Minibinder variants against a Clostridioides TnpB protein

The target was an RNA-guided endonuclease of the TnpB family from Clostridioides.

Target sequence: MVVVEKAYKFRMYPNKKQQELINKTFGCCRFVYNKYLAKRIDFYKNDKETFTYKQCSSDLTNLKKELKWLKEPDKFSLQNALKDLENAYEKFFKEKAGFPNFKSKKINRFSYKTNFTNGNIMYCGQHIKLPKLGMVKIRDKQVPKGRILNATIS

Starting binder sequence: MDYKEILEELLRRLGLEGVEEELKNVENLSKEEQRKLVKRLQDFAKKYENHEDVEKFLIEKMGVTDPDDIAYVSARHAMLRFAGMLIEEKLAQ

Structure prediction before any mutation:
């Protein structure tokens, strides 16, 4: 059986508080990516073993106890930053792509990805509900059909 | 300070000034030049073996406070150490 997926793009009009959290989420995702890139490099250098995605995720849980500001963003956004790092490593080993690169404040177009669970993402006509952001005003004439799987905010 | 300025100052303090440019041109370096580059990276790595040591240096010796800058500079530095390891392995073949 083949599952068909379709992407819908909406222009968002976040309020000031929502925009602040979006920007903070961008920064936290970049921080997490770079932190664990460094850790994976050193772990491999020192132990000749891979510090896996699961180990990164477990370590991030502990890091959030120390760095409380990491609890403010949507948790799926941070998990997806770790998945991005894992995918970059897979491309390096399996597809002879270049080694994973760090995330820069100035060069990258910022985005983060979140996942649908228990109604945390919902199309509501003039708004879309997003985790931690609540109801974000949108404008677009498209009406999404089918199940929502995830969202990318940029 | 800009994160690029932080990285440049870190590299200067650690005796690695210019190393990123040398790495960009590594295939144009002679084997002897590549060995010198690896030695510089290894000598540094003996002092700062992991990203946590680099983060500590950034905080305690350079006064860097923004966690995003610390993680960014630490990651770039870790990539330099990794590049040195790869060059060394290639030279041993």
């Amino acid at each position: 059986m083949v599952v068909v997926e379709k992407a819908y793009k909406f222009r968002m009009y976040p309020n000031k508080k929502q925009q602040e959290l979006i920007n903070k989420t961008f920064g936290c995702c970049r921080f997490v990516y770079n932190k664990y890139l460094a850790k994976r490099i050193d772990f491999y250098k020192n132990d000749k073993e891979t510090f896996t995605y699961k180990q990164c995720s477990s370590d991030l849980t502990n890091l959030k106890k120390e760095l409380k500001w990491l609890k403010e963003p949507d948790k799926f956004s941070l998990q997806n930053a770790l998945k991005d790092l894992e995918n970059a490593y897979e491309k390096f080993f399996k597809e002879k792509a270049g080694f994973p690169n760090f995330k820069s404040k100035k060069i990258n177009r910022f985005s983060y990805k979140t996942n649908f669970t228990n109604g945390n993402i919902m199309y509501c006509g003039q708004h879309i509900k997003l985790p931690k952001l609540g109801m974000v005003k949108i404008r677009d004439k498209q009406v999404p059909k089918g199940r929502i799987l995830n969202a990318t905010i940029s | 300070m800009d994160y690029k300025e932080i990285l440049e100052e870190l590299l200067r303090r650690l005796g690695l000034e210019g190393v990123e440019e040398e790495l960009k041109n590594v295939e144009n370096l002679s084997k002897e030049e590549q060995r010198k580059l690896v030695k510089r990276l290894q000598d540094f790595a003996k002092k700062y073996e992991n990203h946590e040591d680099v983060e500590k240096f950034l905080i305690e010796k350079m006064g860097v406070t923004d966690p995003d800058d610390i993680a960014y500079v630490s990651a770039r530095h870790a990539m330099l150490r990794f590049a040195g390891m790869l060059i060394e392995e290639k030279l041993a073949q």

All structures and changes in binding were computed, not measured.

(1) The edit F82L replaced a phenylalanine in binder helix 5 that lay against target I41, Y44 and F99. The variant was predicted to associate far more readily than the starting binder and became the working design. Leucine kept target I41 and Y44 and exchanged F99 for F93, while binder M79, A83 and L86 gained target L37, F99 and F92, respectively. The smaller side chain probably let the helix settle into this largely aromatic patch.

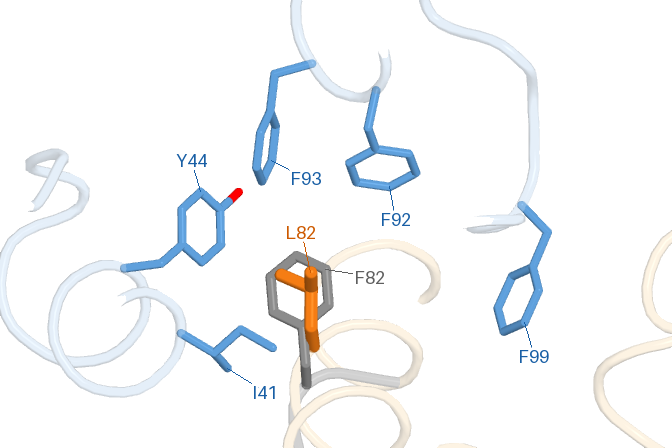
F82L with target I41, Y44, F92, F93 and F99 (old side chain gray, new side chain orange, target residues blue). Only one of the repeated predictions is pictured each time, with dashes for its possible hydrogen bonds; the description keeps to bonds found in a majority of the models.

(2) D68E lengthened an acidic side chain early in helix 5 that formed a salt bridge with target R30. Its predicted effect on binding was neutral, and it was not kept. Glutamate preserved the bridge and rested against target R30 and K105, but the pose shifted, with gains and losses elsewhere that may have cancelled out.

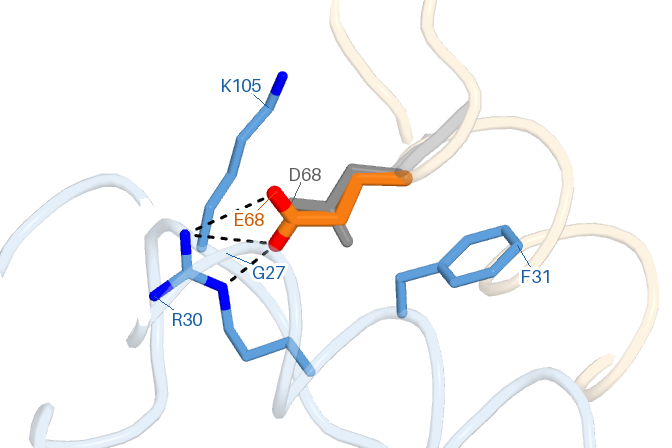
D68E with target G27, R30, F31 and K105.

(3) E89L removed a glutamate late in helix 5 that made a hydrogen bond to target Y44 and a salt bridge to K48. This sequence was predicted to bind far more loosely and was discarded. No reliable pose emerged, but leucine can form neither polar bond, which probably contributed.

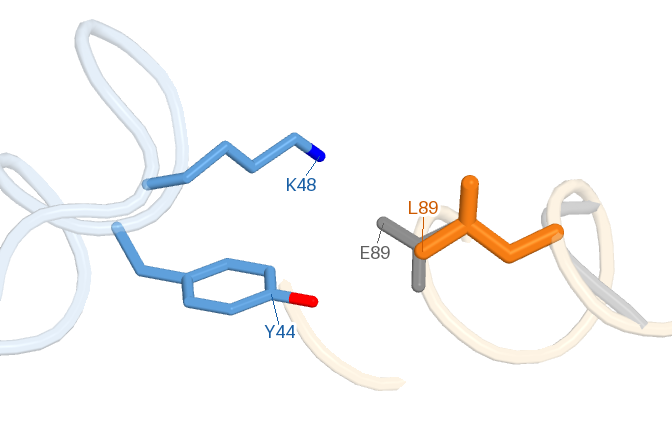
E89L overlaid on the working design's pose, with target Y44 and K48.

(4) Y3V, L23V and E49P were made together. Y3 in helix 1 had touched target K106, L23 in helix 2 had touched target F99, and loop residue E49 had paired with target K45. Computed binding stayed about level, and the working design stood. V3 only grazed target S104 and K106, V23 still met F99, and P49 made a backbone hydrogen bond to K45. A new salt bridge from binder D2 to target K106 may have offset the lost one.

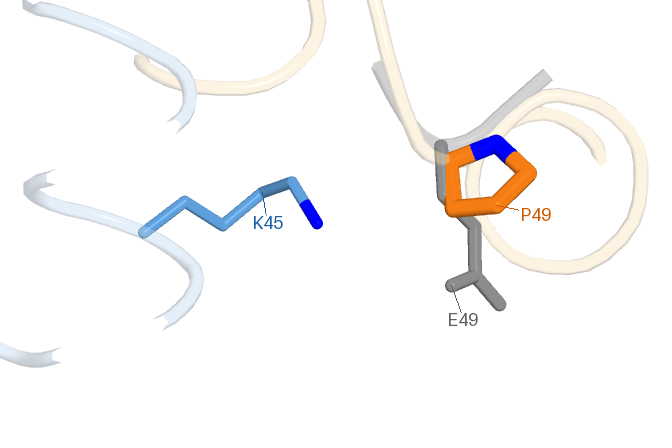
E49P with target K45.

(5) A71T enlarged a helix 5 alanine that sat against target F31. Under this edit, predicted affinity fell sharply, and alanine was retained. The binder could not be placed with confidence. Threonine is branched and less suited to helices, and it may have crowded a closely fitting site.

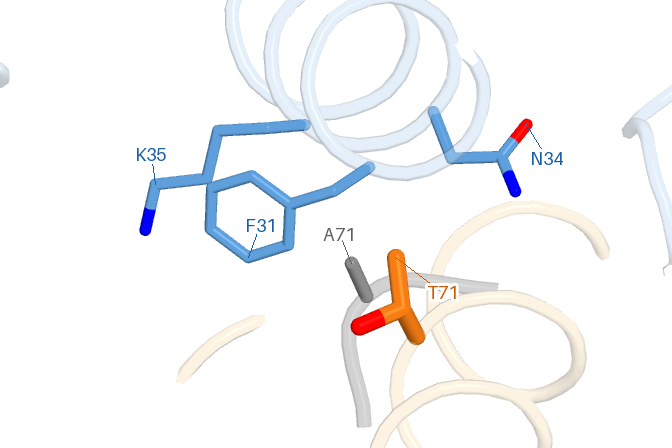
A71T with target F31, N34 and K35.

(6) Y3V and L23V, at the positions touching target K106 and F99, were combined with K4E, at a helix 1 position without a stable contact. The variant was predicted to associate more readily, and all three edits entered the working design. V3 lay against target K106, E4 brushed it and binder D2 formed a salt bridge with it, while V23 made no steady contact. Binder L82 also gained target F92. Comparison with design 4 suggested that an acid near K106 helped, although that design also carried E49P.

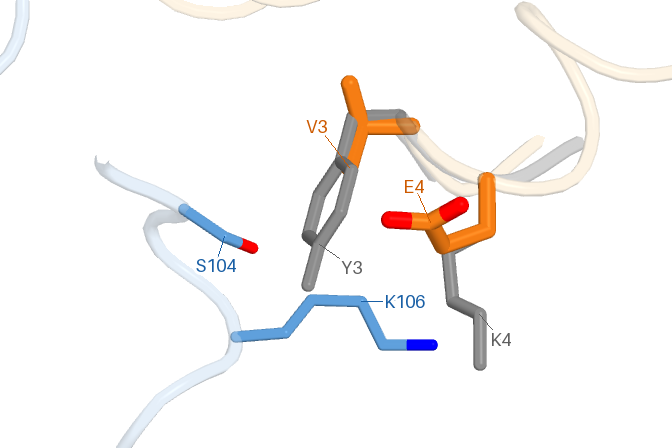
Y3V and K4E with target S104 and K106.

(7) L86I altered a helix 5 leucine that contacted target Y44 and F92. The modelled effect was neutral, and leucine stayed. Isoleucine held F92 but lost Y44, suggesting some tolerance in the shape of this hydrophobic side chain.

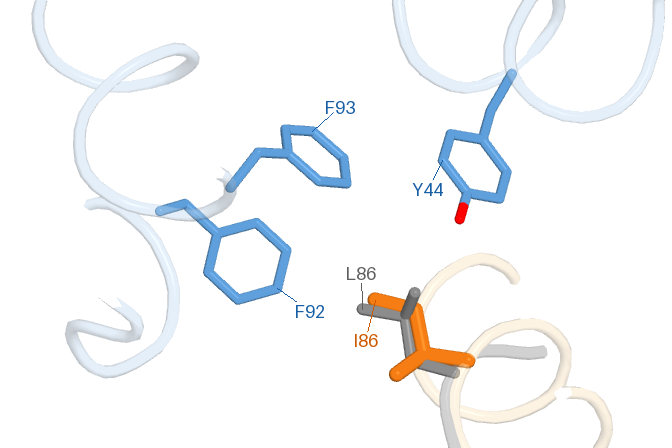
L86I with target Y44, F92 and F93.

(8) E55W, R76W and E89Y replaced three charged residues with aromatic ones. E55 in helix 4 had formed a salt bridge with target K35; in helix 5, R76 had lain against target F102 and E89 had hydrogen-bonded to target Y44. The sequence bound far more loosely in the prediction and was dropped. It had no dependable pose. Lost polar bonds and added bulk were both plausible causes, and no single edit could be blamed.

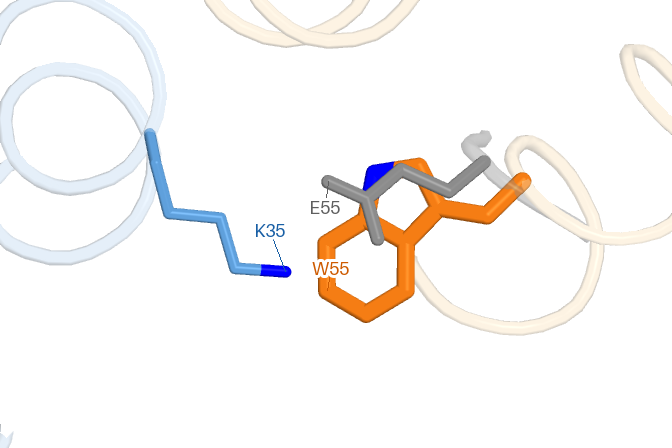
E55W overlaid on the working design's pose, with target K35.

(9) D2T, A71T and M85H changed the N-terminal loop residue paired with target K106, the alanine against target F31, and a helix 5 methionine against target Y44 and K45. Introducing them gave much looser predicted binding, and none was kept. T2 lost the salt bridge, T71 met target F31, N34 and K35, and H85 only skimmed target K45 and K48. Binder L86 and E89 also lost target Y44. Design 5 made A71T a likely contributor, though the other edits may have added to the loss.

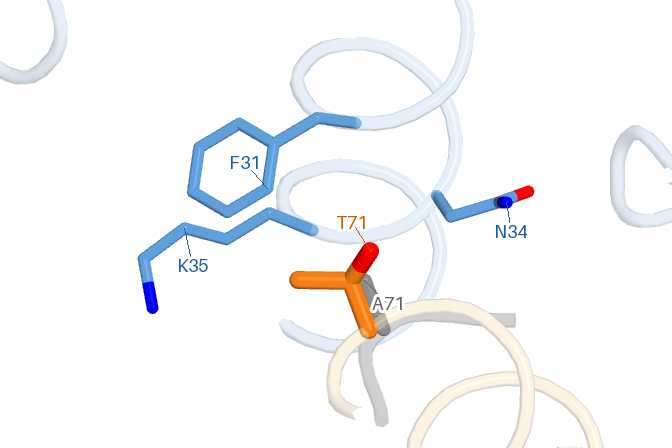
A71T with target F31, N34 and K35.

(10) R76F, M79R and R81N all fell in helix 5. R76 had touched target F102, M79 had nestled among target L37, I41, F99, P100 and F102, and R81 had paired with target D42. Predicted affinity went down, and the working design was unchanged. F76 kept F102, R79 touched F99 and hydrogen-bonded to target N101, and N81 lost the salt bridge. Binder L82 traded target Y44, F92 and F93 for F99. A charge at the hydrophobic patch, the missing bridge, or both could have been responsible.

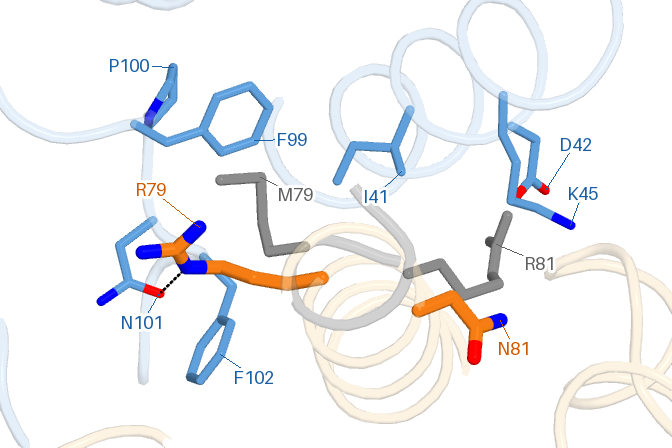
M79R and R81N with target I41, D42, K45 and F99 to F102.

(11) D68E, at the salt bridge to target R30, was combined with M79G, which removed the methionine side chain from that hydrophobic patch. The variant was predicted to associate more readily and became the working design. E68 kept the bridge and added target G27 and K105. G79 made little contact, but binder E20, K24 and L80 now closed around target F99. Since D68E alone had been neutral, the space opened by glycine was the likelier cause, although M79G was never tested alone and the background had changed since design 2.

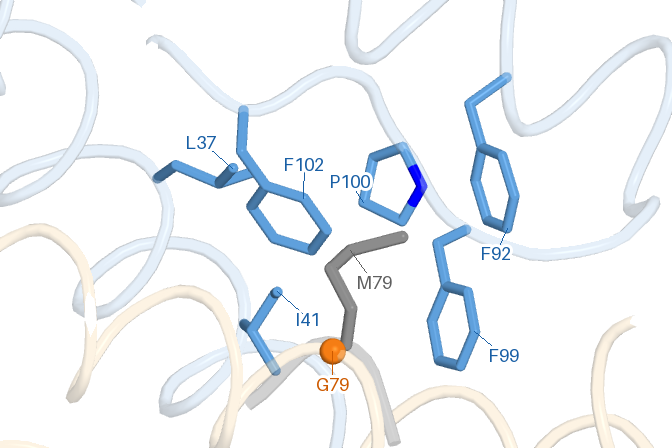
M79G with target L37, I41, F92, F99, P100 and F102.

(12) E68Y and A78Y replaced the glutamate paired with target R30 and a helix 5 alanine facing target A38 and I41. The computed effect was a large reduction in binding, and neither edit was adopted. With no trustworthy pose, the cause remained uncertain: tyrosine cannot supply the salt bridge at position 68 and may have been too large at 78.

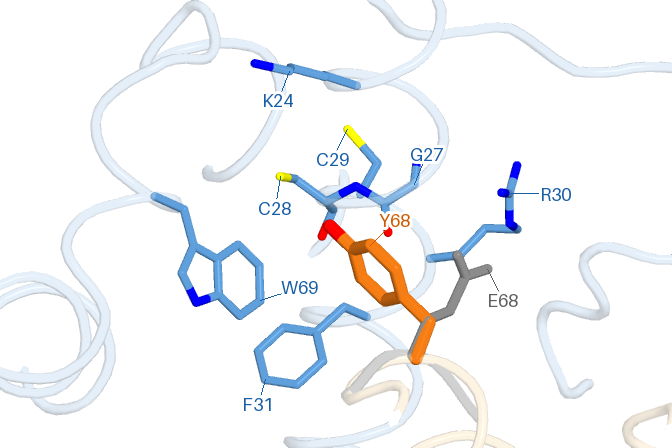
E68Y overlaid on the working design's pose, with target residues including G27, R30, F31 and W69.

(13) V3W, L80V and M85L changed residues that touched target K106, F99, and Y44 and K45, respectively. This sequence was expected to bind far more loosely and was set aside. W3 reached target K105 and K106, but V80 lost F99 and L85 kept only K45. Binder L86 and E89 also parted from target Y44. A weaker hold on the two aromatic residues probably outweighed the gains, which included a salt bridge from binder E4 to target K106.

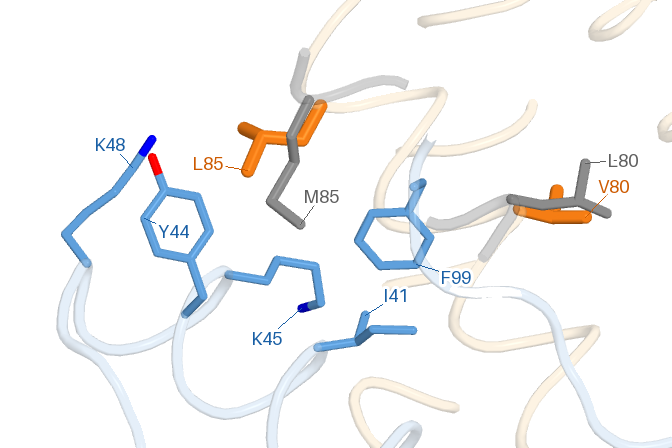
M85L and L80V with target I41, Y44, K45, K48 and F99.

(14) V3D put an acid in place of the helix 1 valine against target K106. Introducing it left predicted binding steady, and valine was retained. Aspartate hydrogen-bonded to target S104 and the backbone of K105, apparently an even exchange for the lost nonpolar contact.

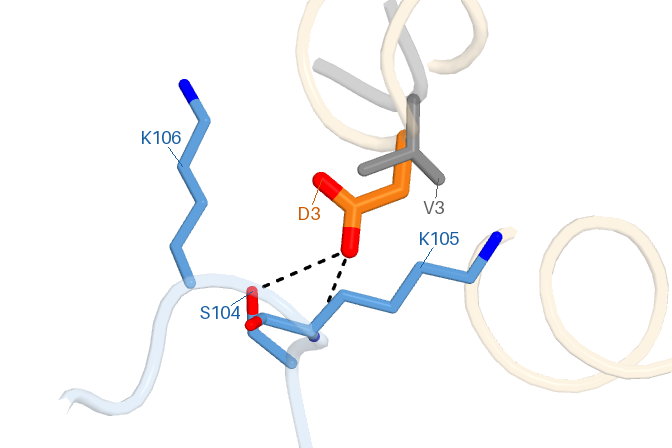
V3D with target S104, K105 and K106.

(15) L82F restored the starting residue where leucine contacted target I41, Y44, F92, F93 and P100. Modelled affinity went down, and leucine stayed. The ring touched target F99 instead of F93 and P100, and binder E20, V23 and K24 all lost F99. In line with design 1, phenylalanine seemed too bulky here.

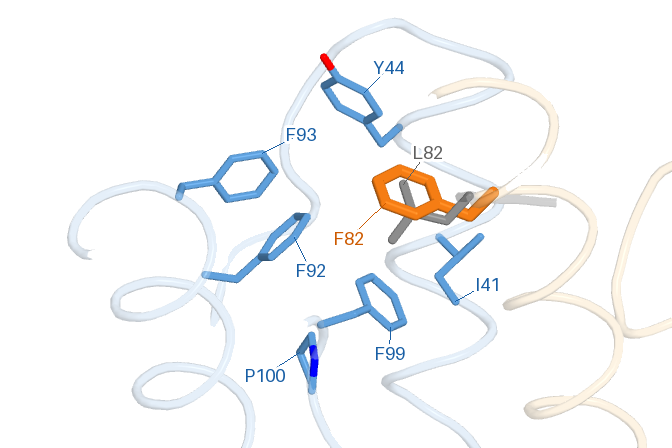
L82F with target I41, Y44, F92, F93, F99 and P100.

(16) L80R placed a charge at the helix 5 leucine lying against target F99. The variant was predicted to associate far less readily and was rejected. Arginine found no stable partner, and binder E20, V23 and K24 again lost F99, suggesting that leucine supported the whole cluster around that ring.

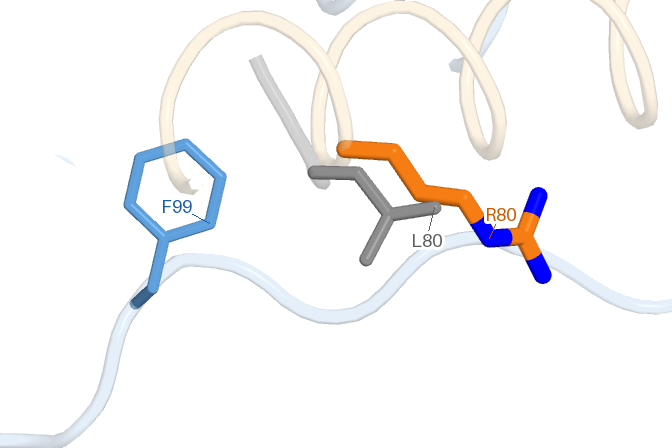
L80R with target F99.

(17) L80M exchanged the same leucine beside target F99 for methionine. The predicted effect was neutral, and the working design stood. Methionine kept the F99 contact that valine and arginine had lost, so the position appeared to need a nonpolar side chain with enough reach.

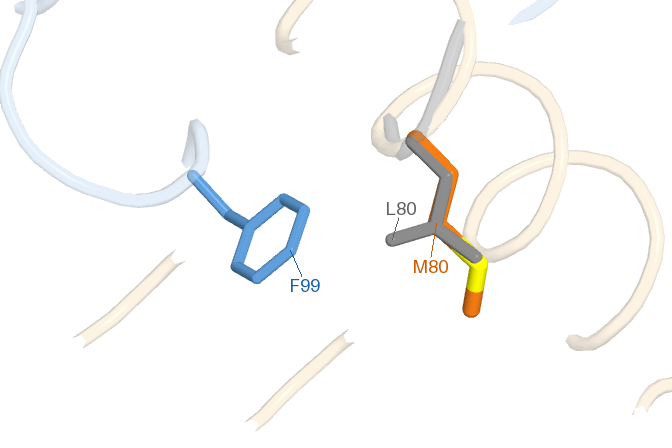
L80M with target F99.

Design 11 was the best overall. It carried Y3V, K4E, L23V, D68E, M79G and F82L, had a confidently modelled interface, and was predicted to bind far better than the starting binder.

Final binder sequence: MDVEEILEELLRRLGLEGVEEEVKNVENLSKEEQRKLVKRLQDFAKKYENHEDVEKFLIEKMGVTDPEDIAYVSARHAGLRLAGMLIEEKLAQ

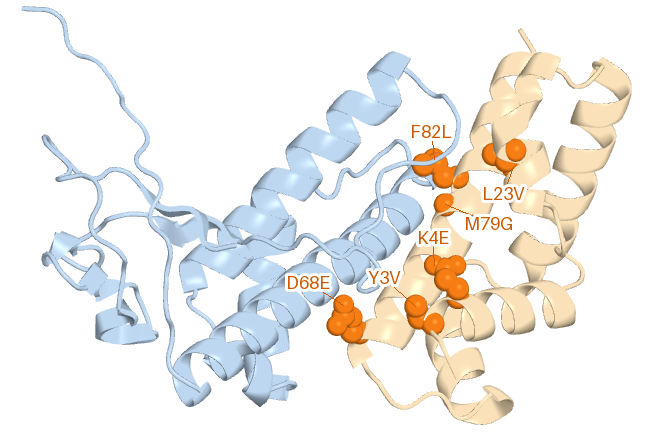
The final complex, with the target pale blue, the binder pale orange and side chains that differ from the start as orange spheres.

The predictions favored an interface carried by binder helix 5, with moderately sized nonpolar side chains against the target's aromatic residues. Leucine suited binder position 82, leucine or methionine 80, and leucine or isoleucine 86, while M85 lay against target Y44. Small residues were preferred at binder 71 and, on the evidence of combined edits, at 78 and 79, where glycine accompanied added contact between helix 2 and target F99.

Around this core, the favored design matched charges: binder D2, E55 and E68 paired with target K106, K35 and R30, binder D66 and D69 with target K105, and binder R81 with target D42. Binder E89 hydrogen-bonded to target Y44, and binder position 3 accepted valine or aspartate. The predictions argued against threonine at binder 71, arginine at 80, phenylalanine at 82 and leucine at 89, and, less conclusively, against arginine at 79 and aromatic residues in place of the salt-bridging acids.